# Substitutions in a minibinder against an LPP20 family lipoprotein

The target is an LPP20 family lipoprotein from Alteromonadales.

Target sequence: MKKISIVAATCLFLGACSSHESKPIMLESTDSVPNWVLNPNVDNALAAASCVPWSGNLSIDKAQSLAMARAEIAQQINLKVSVLDKMYQRKLEADDRQNIGGTFEQVSKQISQQTLVNTKASKVEFAKIDGKKQLCTLVTLSENKSDLLFEQLVGKSGANIDPTSKAALYEEFRAQKASKELEVELKKLNSQG

Starting binder: SRDDVEEFLRDLQQAERNFQQVLRDARRRLQNQQQGQQQQQQRQQQQDGDDQQQRQQQFVEALQASYQLSLQELRKEVREFMKSQ

In silico complex, binder last:
Amino acid sequence: MKKISIVAATCLFLGACSSHESKPIMLESTDSVPNWVLNPNVDNALAAASCVPWSGNLSIDKAQSLAMARAEIAQQINLKVSVLDKMYQRKLEADDRQNIGGTFEQVSKQISQQTLVNTKASKVEFAKIDGKKQLCTLVTLSENKSDLLFEQLVGKSGANIDPTSKAALYEEFRAQKASKELEVELKKLNSQG
Amino acid sequence: SRDDVEEFLRDLQQAERNFQQVLRDARRRLQNQQQGQQQQQQRQQQQDGDDQQQRQQQFVEALQASYQLSLQELRKEVREFMKSQ
């Protein structure tokens, strides 16, 4: 399909909708949605999925869907860094050490943006959502790329971290959690401090 | 062919316009949310709204960066296609 259609594209952010309070999309019985769009979980990887309305141009729609899924991965990393900051702050306070906060958050933007270049589109598929054709992508960040980002986070932050605390932060950083789960966790940590 | 390259370049320009439109819409929604929260001026709602606004701003910034990366990748594909002529 090389014809260019003049269509006001409405972007549907199924993989990203949980972080932006968008209107819920009601699936119909005739819809066909890959399971990885609904549940973008990949063993030993962080993952996000996104769908965009099909415009008839694969390169454009794929690039847009990929960009949105990458933004969701970056948002997961941003939220993880905030959780790590609170965990580290609480550990230091429990040890009677002063911490002004933001140890990891100061480098968060660089780390989350580096995530974009380390992600790959692992699946591309059409879907039918609310009766309309969509192009969907699944984007993953492999475990070894996540490990690299974590080491960069710790190194650039300048934090002095004992091995037990570093291991706990690492397990939280690598855990597969959607942005909504991370927001809940962050609220719990903030209410305790 | 030259016709294929010209079509690809037109598609790239269209992708950039679509990306910019999505970003403008996202920024407009963020600005509207900020104005609505300031007009309400309720202490509990303001604190929860500030947290949501920060997360939405982080997402808009990530979206801008990811779109710039996607455009860079498309431009690289055009350059590589032209070298294969």
């Amino acid at each position: 399909m090389k014809k260019i259609s003049i269509v006001a594209a409405t972007c549907l952010f199924l993989g990203a909708c949980s972080s932006h309070e968008s209107k819920p999309i009601m699936l119909e019985s005739t819809d066909s949605v890959p399971n990885w769009v609904l549940n973008p979980n990949v063993d030993n990887a962080l993952a996000a999925a996104s769908c965009v309305p099909w415009s008839g141009n694969l390169s454009i729609d794929k690039a847009q869907s990929l960009a949105m899924a990458r933004a969701e991965i970056a948002q997961q990393i941003n939220l993880k860094v905030s959780v790590l900051d609170k965990m580290y702050q609480r550990k230091l306070e429990a040890d009677d050490r002063q911490n002004i906060g933001g140890t990891f958050e100061q480098v968060s933007k660089q780390i989350s943006q580096q995530t974009l270049v380390n992600t790959k589109a692992s699946k591309v598929e059409f879907a039918k959502i609310d009766g309309k054709k969509q192009l969907c992508t699944l984007v993953t960040l492999s475990e070894n790329k996540s490990d690299l980002l974590f080491e960069q986070l710790v190194g650039k932050s300048g934090a002095n971290i004992d091995p037990t605390s570093k291991a706990a932060l690492y397990e939280e950083f690598r855990a597969q959690k959607a942005s909504k789960e991370l927001e809940v966790e962050l609220k719990k940590l903030n209410s305790q401090g | 062919s030259r016709d294929d390259v010209e079509e690809f370049l037109r598609d790239l320009q269209q992708a950039e316009r679509n990306f910019q439109q999505v970003l403008r819409d996202a920024r407009r929604r963020l600005q509207n949310q900020q104005q609505g929260q300031q007009q309400q001026q309720q202490r509990q709602q303001q604190q929860d709204g500030d947290d949501q606004q920060q997360r939405q701003q982080q997402f808009v910034e990530a979206l801008q960066a990811s779109y710039q990366l996607s455009l860079q990748e498309l431009r690289k594909e055009v350059r590589e296609f032209m070298k294969s002529q």

All structures and outcomes described here are computed predictions, not experimental measurements.

## Step 1

Q: What do S70A and E73I, both in helix 2, do to the starting binder?

A: The calculation strongly disfavors them, so the starting binder remains the parent, the design being built on. Its Ser70 hydrogen-bonds to the backbone of target Ala63, and its Glu73 forms a salt bridge with target Arg70. Nonpolar replacements can make neither bond, which may explain why the variant cannot be placed reliably.

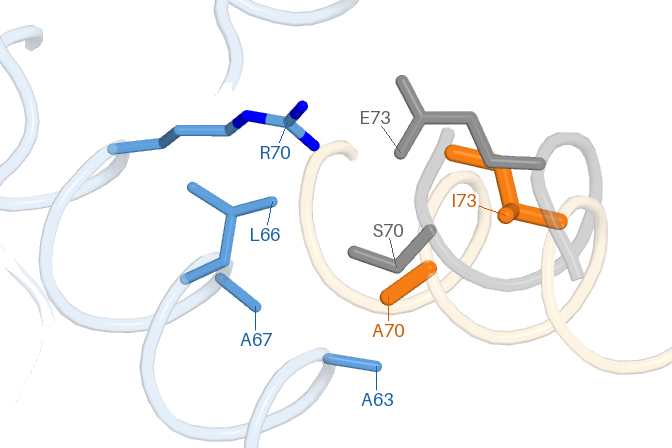
S70A and E73I, with old side chains gray, new ones orange, and target Ala63, Leu66, Ala67 and Arg70 blue. In every panel, a dashed line is a polar contact in that particular model; the discussion ignores those that don't recur across predictions.

## Step 2

Q: How do L63Q and E73L in helix 2 fare?

A: They are predicted to be very damaging and are dropped. No dependable binding arrangement emerges. Glutamine puts a polar group where binder Leu63 rests against target Met68 and Ala71, while leucine cannot pair with the charge of target Arg70. Either could be responsible.

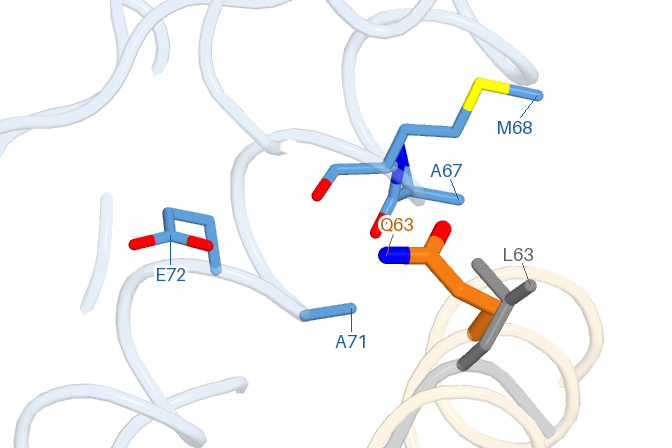
L63Q laid onto the parent's pose, beside target Met68 and Ala71.

## Step 3

Q: What follows from E7Q in helix 1 and F59R in helix 2?

A: The pair is predicted to be tolerated, without gain, and the parent stays. Binder Gln7 only grazes target Asn57. Binder Arg59 keeps the phenylalanine's contact with target Gln75 and trades target Ala71 for a salt bridge to Glu72. Binder Leu63 loses target Met68, so gains and losses may cancel.

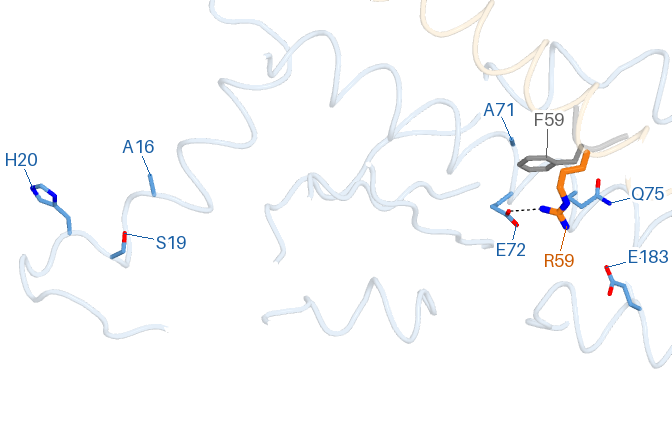
F59R with target Ala71, Glu72 and Gln75.

## Step 4

Q: What about D11N in helix 1 with S66A and Y67F in helix 2?

A: This set is favored by the calculation and becomes the parent. Binder Asn11 preserves the hydrogen bond to target Asn57 and the contact with Ile60. In a shifted pose, binder Ala66 gives up serine's bond to the backbone of target Ala67 but still lies against that residue and Leu116. Binder Phe67 keeps target Ala67 and adds Met68. Shedding two hydroxyls plausibly suits this nonpolar patch, though no substitution is tested alone.

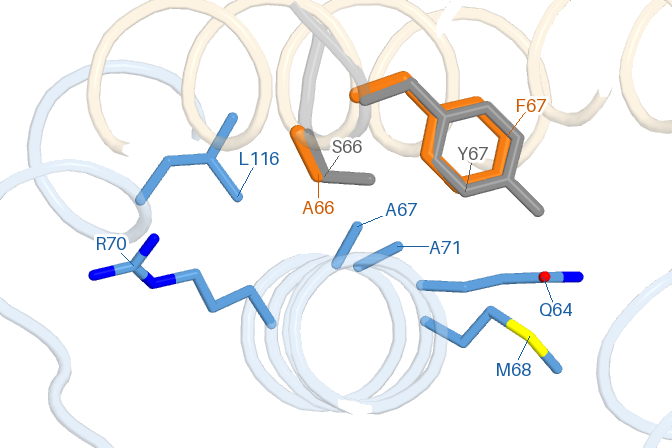
S66A and Y67F with target Ala67, Met68 and Leu116.

## Step 5

Q: How does the design respond to N11M and Q33F in helix 1?

A: The variant is far inferior by the score and is discarded. Its placement is uncertain, but methionine cannot reproduce binder Asn11's hydrogen bond to target Asn57. Binder Gln33 only brushes target Lys3, although a bulky ring there may also matter.

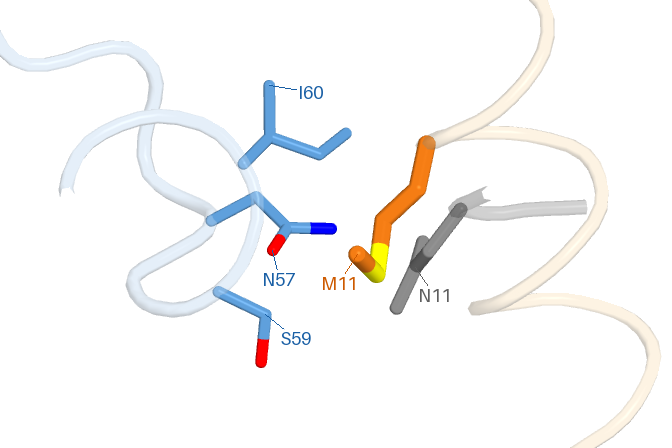
N11M laid onto the parent's pose, near target Asn57, Ser59 and Ile60.

## Step 6

Q: What happens with Q56R and E73L in helix 2?

A: They are predicted to diminish binding sharply, and the parent is kept. No trustworthy complex results. Binder Gln56 has only marginal contact with target Gln75, so removing the salt bridge to target Arg70 again seems the likelier cause.

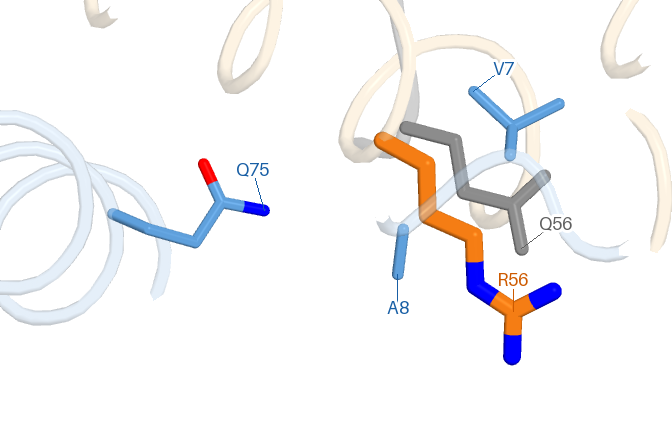
Q56R laid onto the parent's pose, near target Val7, Ala8 and Gln75.

## Step 7

Q: Where does L30F in helix 1 lead when joined by F59R and E77L in helix 2?

A: The trio is predicted to be very harmful and is set aside. In the parent, Leu30 has no lasting partner, Glu77 skims target Ser59, and Phe59 lies against target Ala9, Ala71, Glu72 and Gln75. F59R is tolerated in step 3, so its companions or the changed parent may be at fault. Without a reliable pose, the cause stays open.

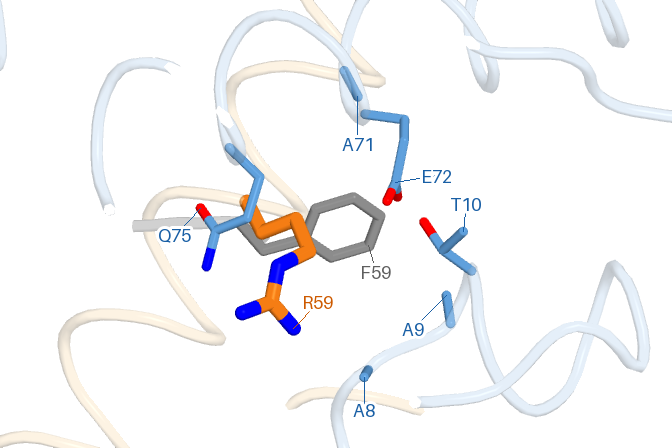
F59R laid onto the parent's pose, near target Ala9, Ala71, Glu72 and Gln75.

## Step 8

Q: What is the effect of Q35E in helix 1 and L63I in helix 2?

A: The calculation heavily disfavors the pair, leaving the parent unchanged. The variant has no convincing placement. Isoleucine branches closer to the backbone than leucine and may fit target Met68 and Ala71 less well. Binder Gln35 has no stable target contact, but its replacement cannot be cleared of blame.

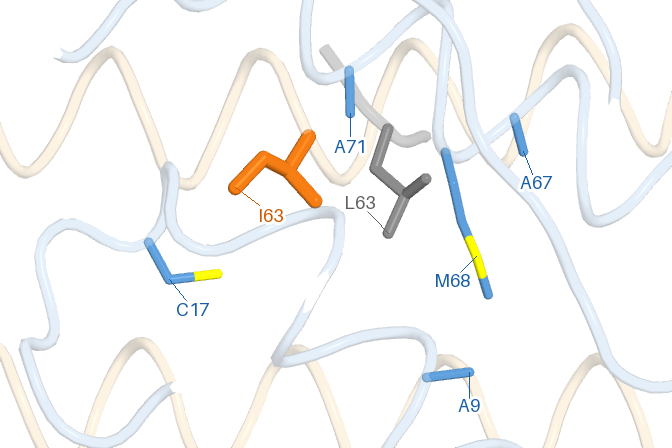
L63I with target Ala67, Met68 and Ala71.

## Step 9

Q: How do R55I, L63M and E77Q, all in helix 2, compare with the parent?

A: They are far inferior by the score and are not kept. The parent's Arg55 makes a backbone hydrogen bond with target Gln75, while its Glu77 hardly reaches target Ser59. The new pose is too uncertain to interpret, though another loss involving binder Leu63 suggests that shape matters beside target Met68 and Ala71.

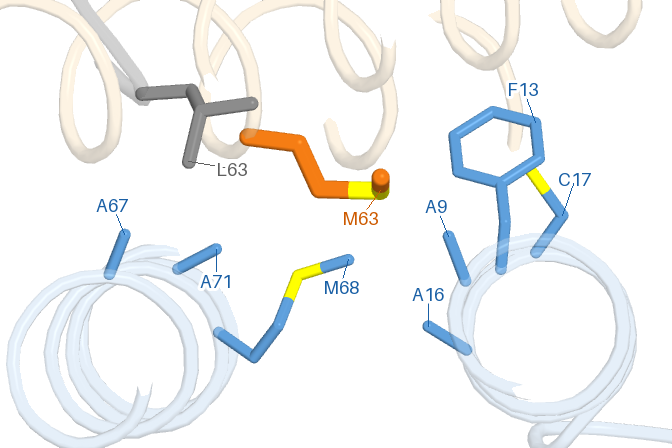
L63M with target Ala67, Met68 and Ala71.

## Step 10

Q: What do L30Y, Q35W and G36I do in helix 1?

A: They are predicted to be severely damaging, so the parent stands. The pose moves, yet none of these positions holds a target contact before or after. The contacts do not explain this result.

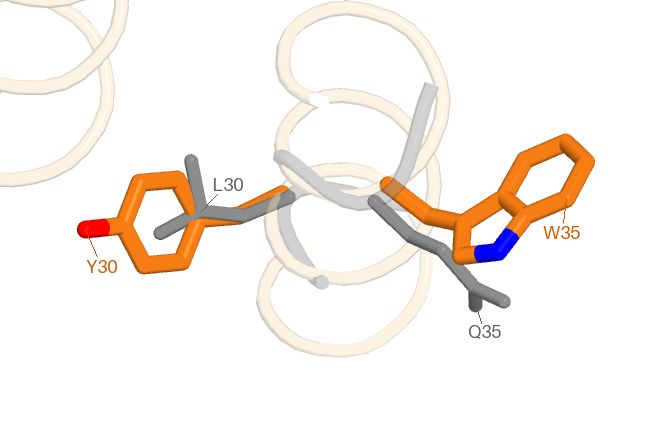
Q35W and L30Y, with the parent laid onto the new pose and no target residue close enough to draw.

## Step 11

Q: What comes of A15L in helix 1 and F59I in helix 2?

A: Together they are predicted to boost binding, and both carry forward. Binder Ala15 touches target Ile60, whereas the longer Leu15 reaches target Ala63 and Gln64. Of the phenylalanine's partners, binder Ile59 retains only target Gln75.

As the binder resettles, its Asn18 hydrogen-bonds to target Gln64, its Phe19 moves from target Ala63 to Ala67, and its Arg55 meets target Glu183. The backbone hydrogen bonds involving binder Arg55 and Ser70 disappear. A better seating of helix 1 may outweigh those losses.

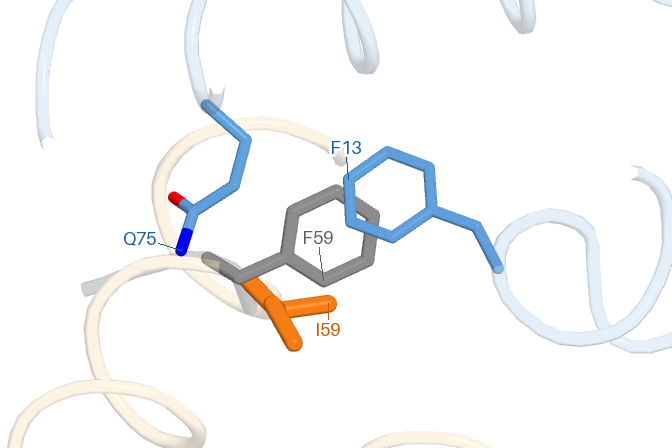
F59I, with the parent laid onto the new pose, near target Phe13 and Gln75.

## Step 12

Q: How do R43G in the loop and A62N in helix 2 fare?

A: They are predicted to be advantageous and form the new parent. Binder position 43 has no persistent target contact in either form. Binder Asn62 keeps alanine's contact with target Ala71, adds Ala74, and hydrogen-bonds to target Gln75 and Asn78. Its amide, both donor and acceptor, seems well matched to those two amides, though the loop substitution may contribute.

The pose also shifts. Binder Ile59 gains a backbone hydrogen bond with target Gln75, and binder Ala65 meets target Gln113. Binder Arg55 loses its packing and salt bridge with target Glu183, and binder Gln72 its bond to target Gln113.

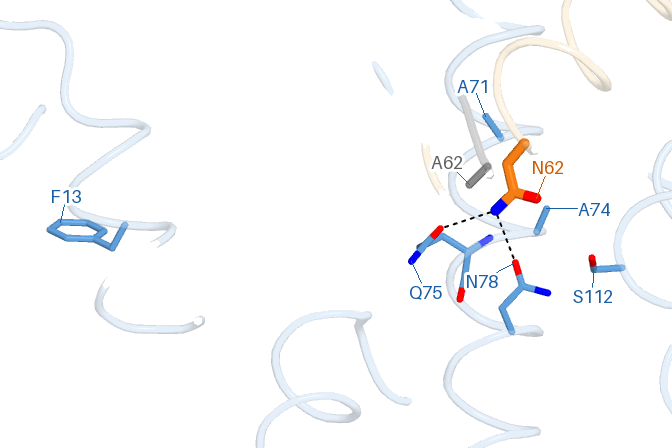
A62N with target Ala71, Ala74, Gln75 and Asn78.

## Step 13

Q: What about N18L in helix 1 with D51S in helix 2?

A: The pair is disfavored by the calculation and dropped. Binder Leu18 touches target Gln64 but cannot hydrogen-bond as asparagine does, and binder Ser51 merely grazes target Asn190. Binder Leu15, Phe19 and Ala65 lose target Gln64, Ala67 and Gln113, respectively, suggesting that the hydrogen bond helps hold the pose.

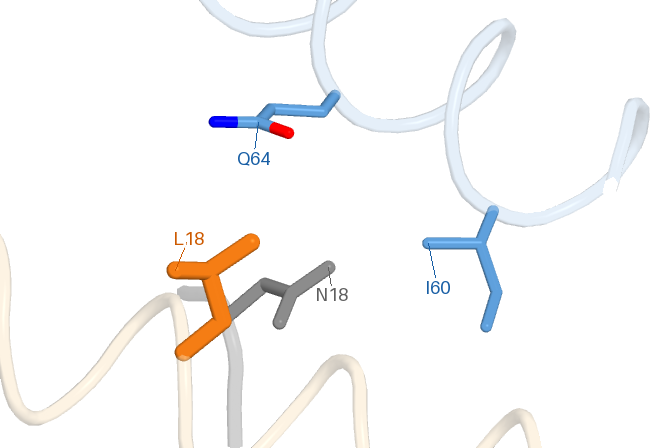
N18L with target Ile60 and Gln64.

## Step 14

Q: What results from N11D in helix 1 with Q52M and E73R in helix 2?

A: Binding is predicted to diminish greatly, and the parent remains. No reliable pose is found. Aspartate at binder position 11 bonds to target Asn57 in the starting design, and binder Gln52 has no regular partner. Suspicion therefore falls on E73R, which puts a positive charge opposite target Arg70.

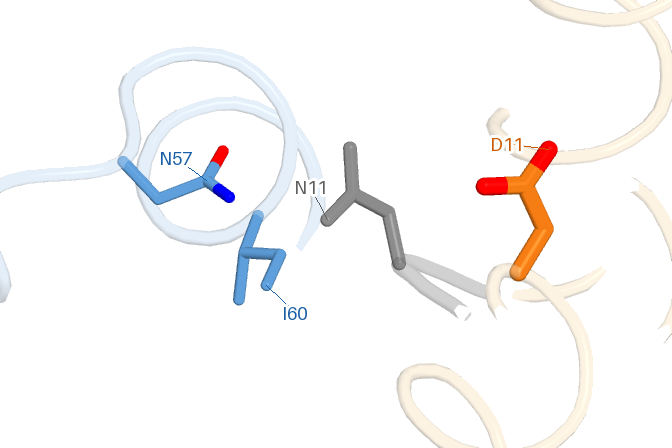
N11D laid onto the parent's pose, near target Asn57 and Ile60.

## Step 15

Q: How does the design take N11G in helix 1 and E61K in helix 2?

A: The variant is inferior by the score and is not adopted. Binder Gly11 loses the hydrogen bond to target Asn57 and scarcely reaches Ile60. Reversing the charge at binder position 61 removes a salt bridge to target Lys109, and binder Ala65 slips off target Gln113. New contacts from binder Leu15 to target Ile60 and binder Asp51 to target Asn190 apparently do not compensate.

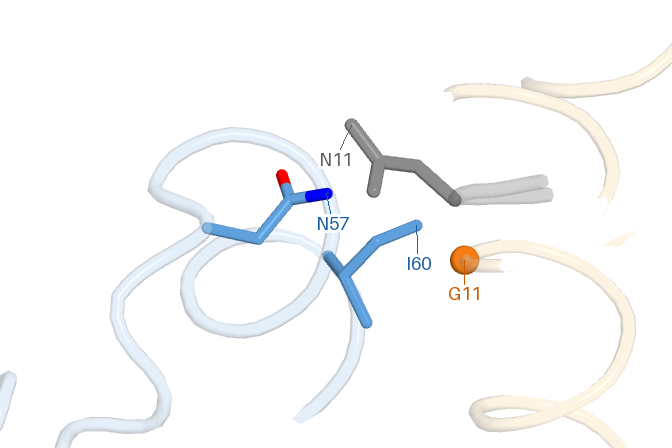
N11G with target Asn57 and Ile60.

## Step 16

Q: What do G36R in helix 1 and D48E and A65G in helix 2 change?

A: They are predicted to be harmless but no improvement, so the parent stays. Binder positions 36 and 48 remain without firm contacts. In a shifted pose, binder Gly65 only brushes target Gln113 and Leu116, suggesting that alanine's packing against Gln113 contributes little.

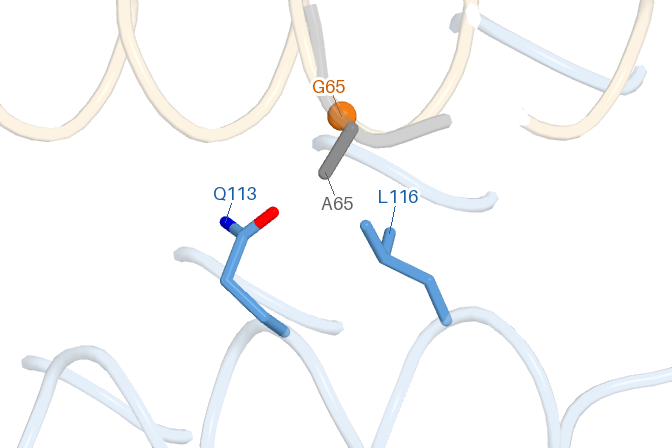
A65G with target Gln113 and Leu116.

## Step 17

Q: What happens with Q47E, Q54L and R55F in helix 2?

A: The score is about level, and the parent is retained. Binder position 47 stays unengaged, while binder Leu54 forfeits glutamine's hydrogen bond to target Glu105. Binder Phe55 keeps arginine's contact with target Leu79 and extends to Glu183 and Leu186. The broader packing may offset the lost bond.

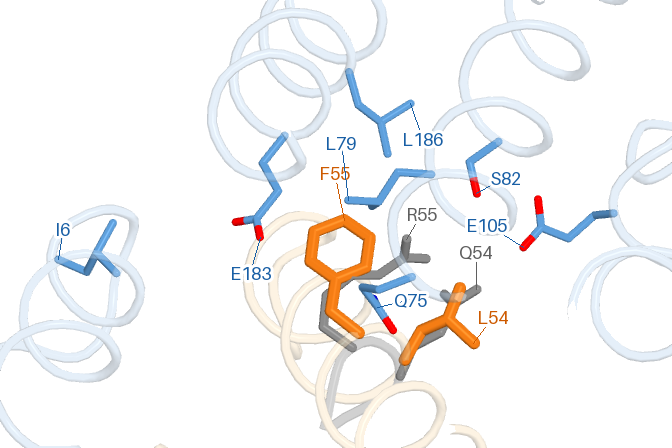
R55F and Q54L with target Leu79, Glu105, Glu183 and Leu186.

## Step 18

Q: How do Q47H, Q58Y and A66G in helix 2 turn out?

A: They are predicted to be harmful and are rejected. Binder His47 gains target Asn190, and binder Tyr58 stays against target Asn78 while exchanging a hydrogen bond to Gln75 for one to Glu105. Binder Ala66 nestles against target Ala67, Arg70 and Ala71, whereas glycine only skims Ala67 and Leu116. Although the shifted pose adds contacts elsewhere, the missing methyl group and glycine's weak helix preference may cost more.

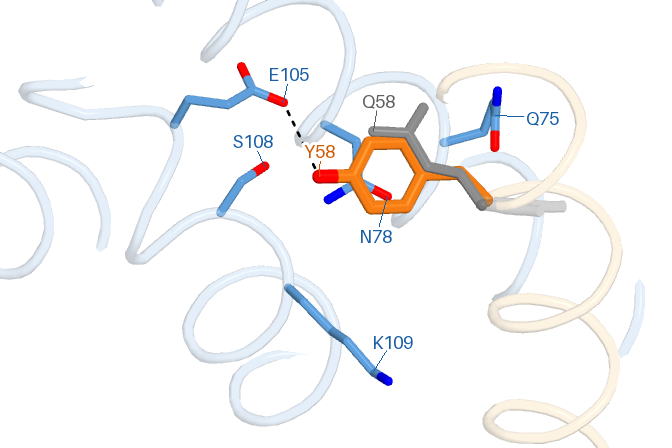
Q58Y with target Gln75, Asn78 and Glu105.

## The resulting design

The best design comes from step 12 and carries D11N, A15L, R43G, F59I, A62N, S66A and Y67F. It is far superior to the start by the score, and its interface is predicted with confidence.

Final binder: SRDDVEEFLRNLQQLERNFQQVLRDARRRLQNQQQGQQQQQQGQQQQDGDDQQQRQQQIVENLQAAFQLSLQELRKEVREFMKSQ

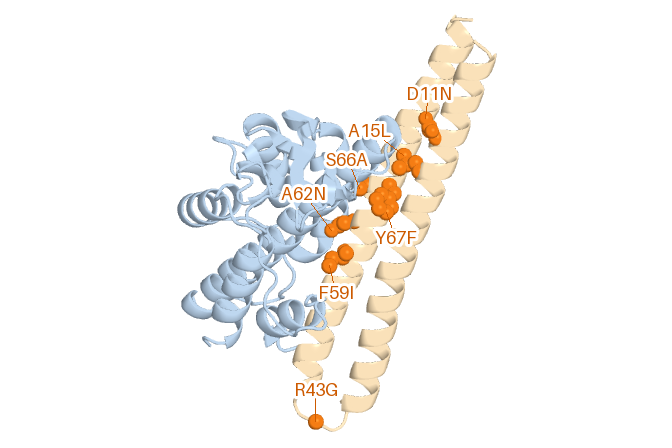
The whole final complex, with the target pale blue, the binder pale orange and side chains that differ from the start as orange spheres.

## What this target wants from a binder

The predictions favor a largely nonpolar center. Binder Leu15, Phe19, Leu63 and Phe67 cover the target helix from Ala63 to Ala71, binder Ala66 fits closely against it, and binder Leu69 reaches target Leu116 and Val117.

Around that center, they favor amides facing amides: binder Asn11 with target Asn57, binder Asn18 with target Gln64, and binder Gln58 and Asn62 with target Gln75 and Asn78. They also favor glutamates at binder positions 61 and 73, opposite target Lys109 and Arg70. Binder positions 54, 55, 59 and 65 appear more forgiving.

Every variant replacing binder Glu73 or Leu63 is strongly disfavored, as is the bulky set at binder positions 30, 35 and 36, despite its lack of target contacts. The predictions also argue against glycine at binder position 66 and against losing the hydrogen bonds at 11 and 18. Because substitutions always come in groups here, each of these preferences remains an inference.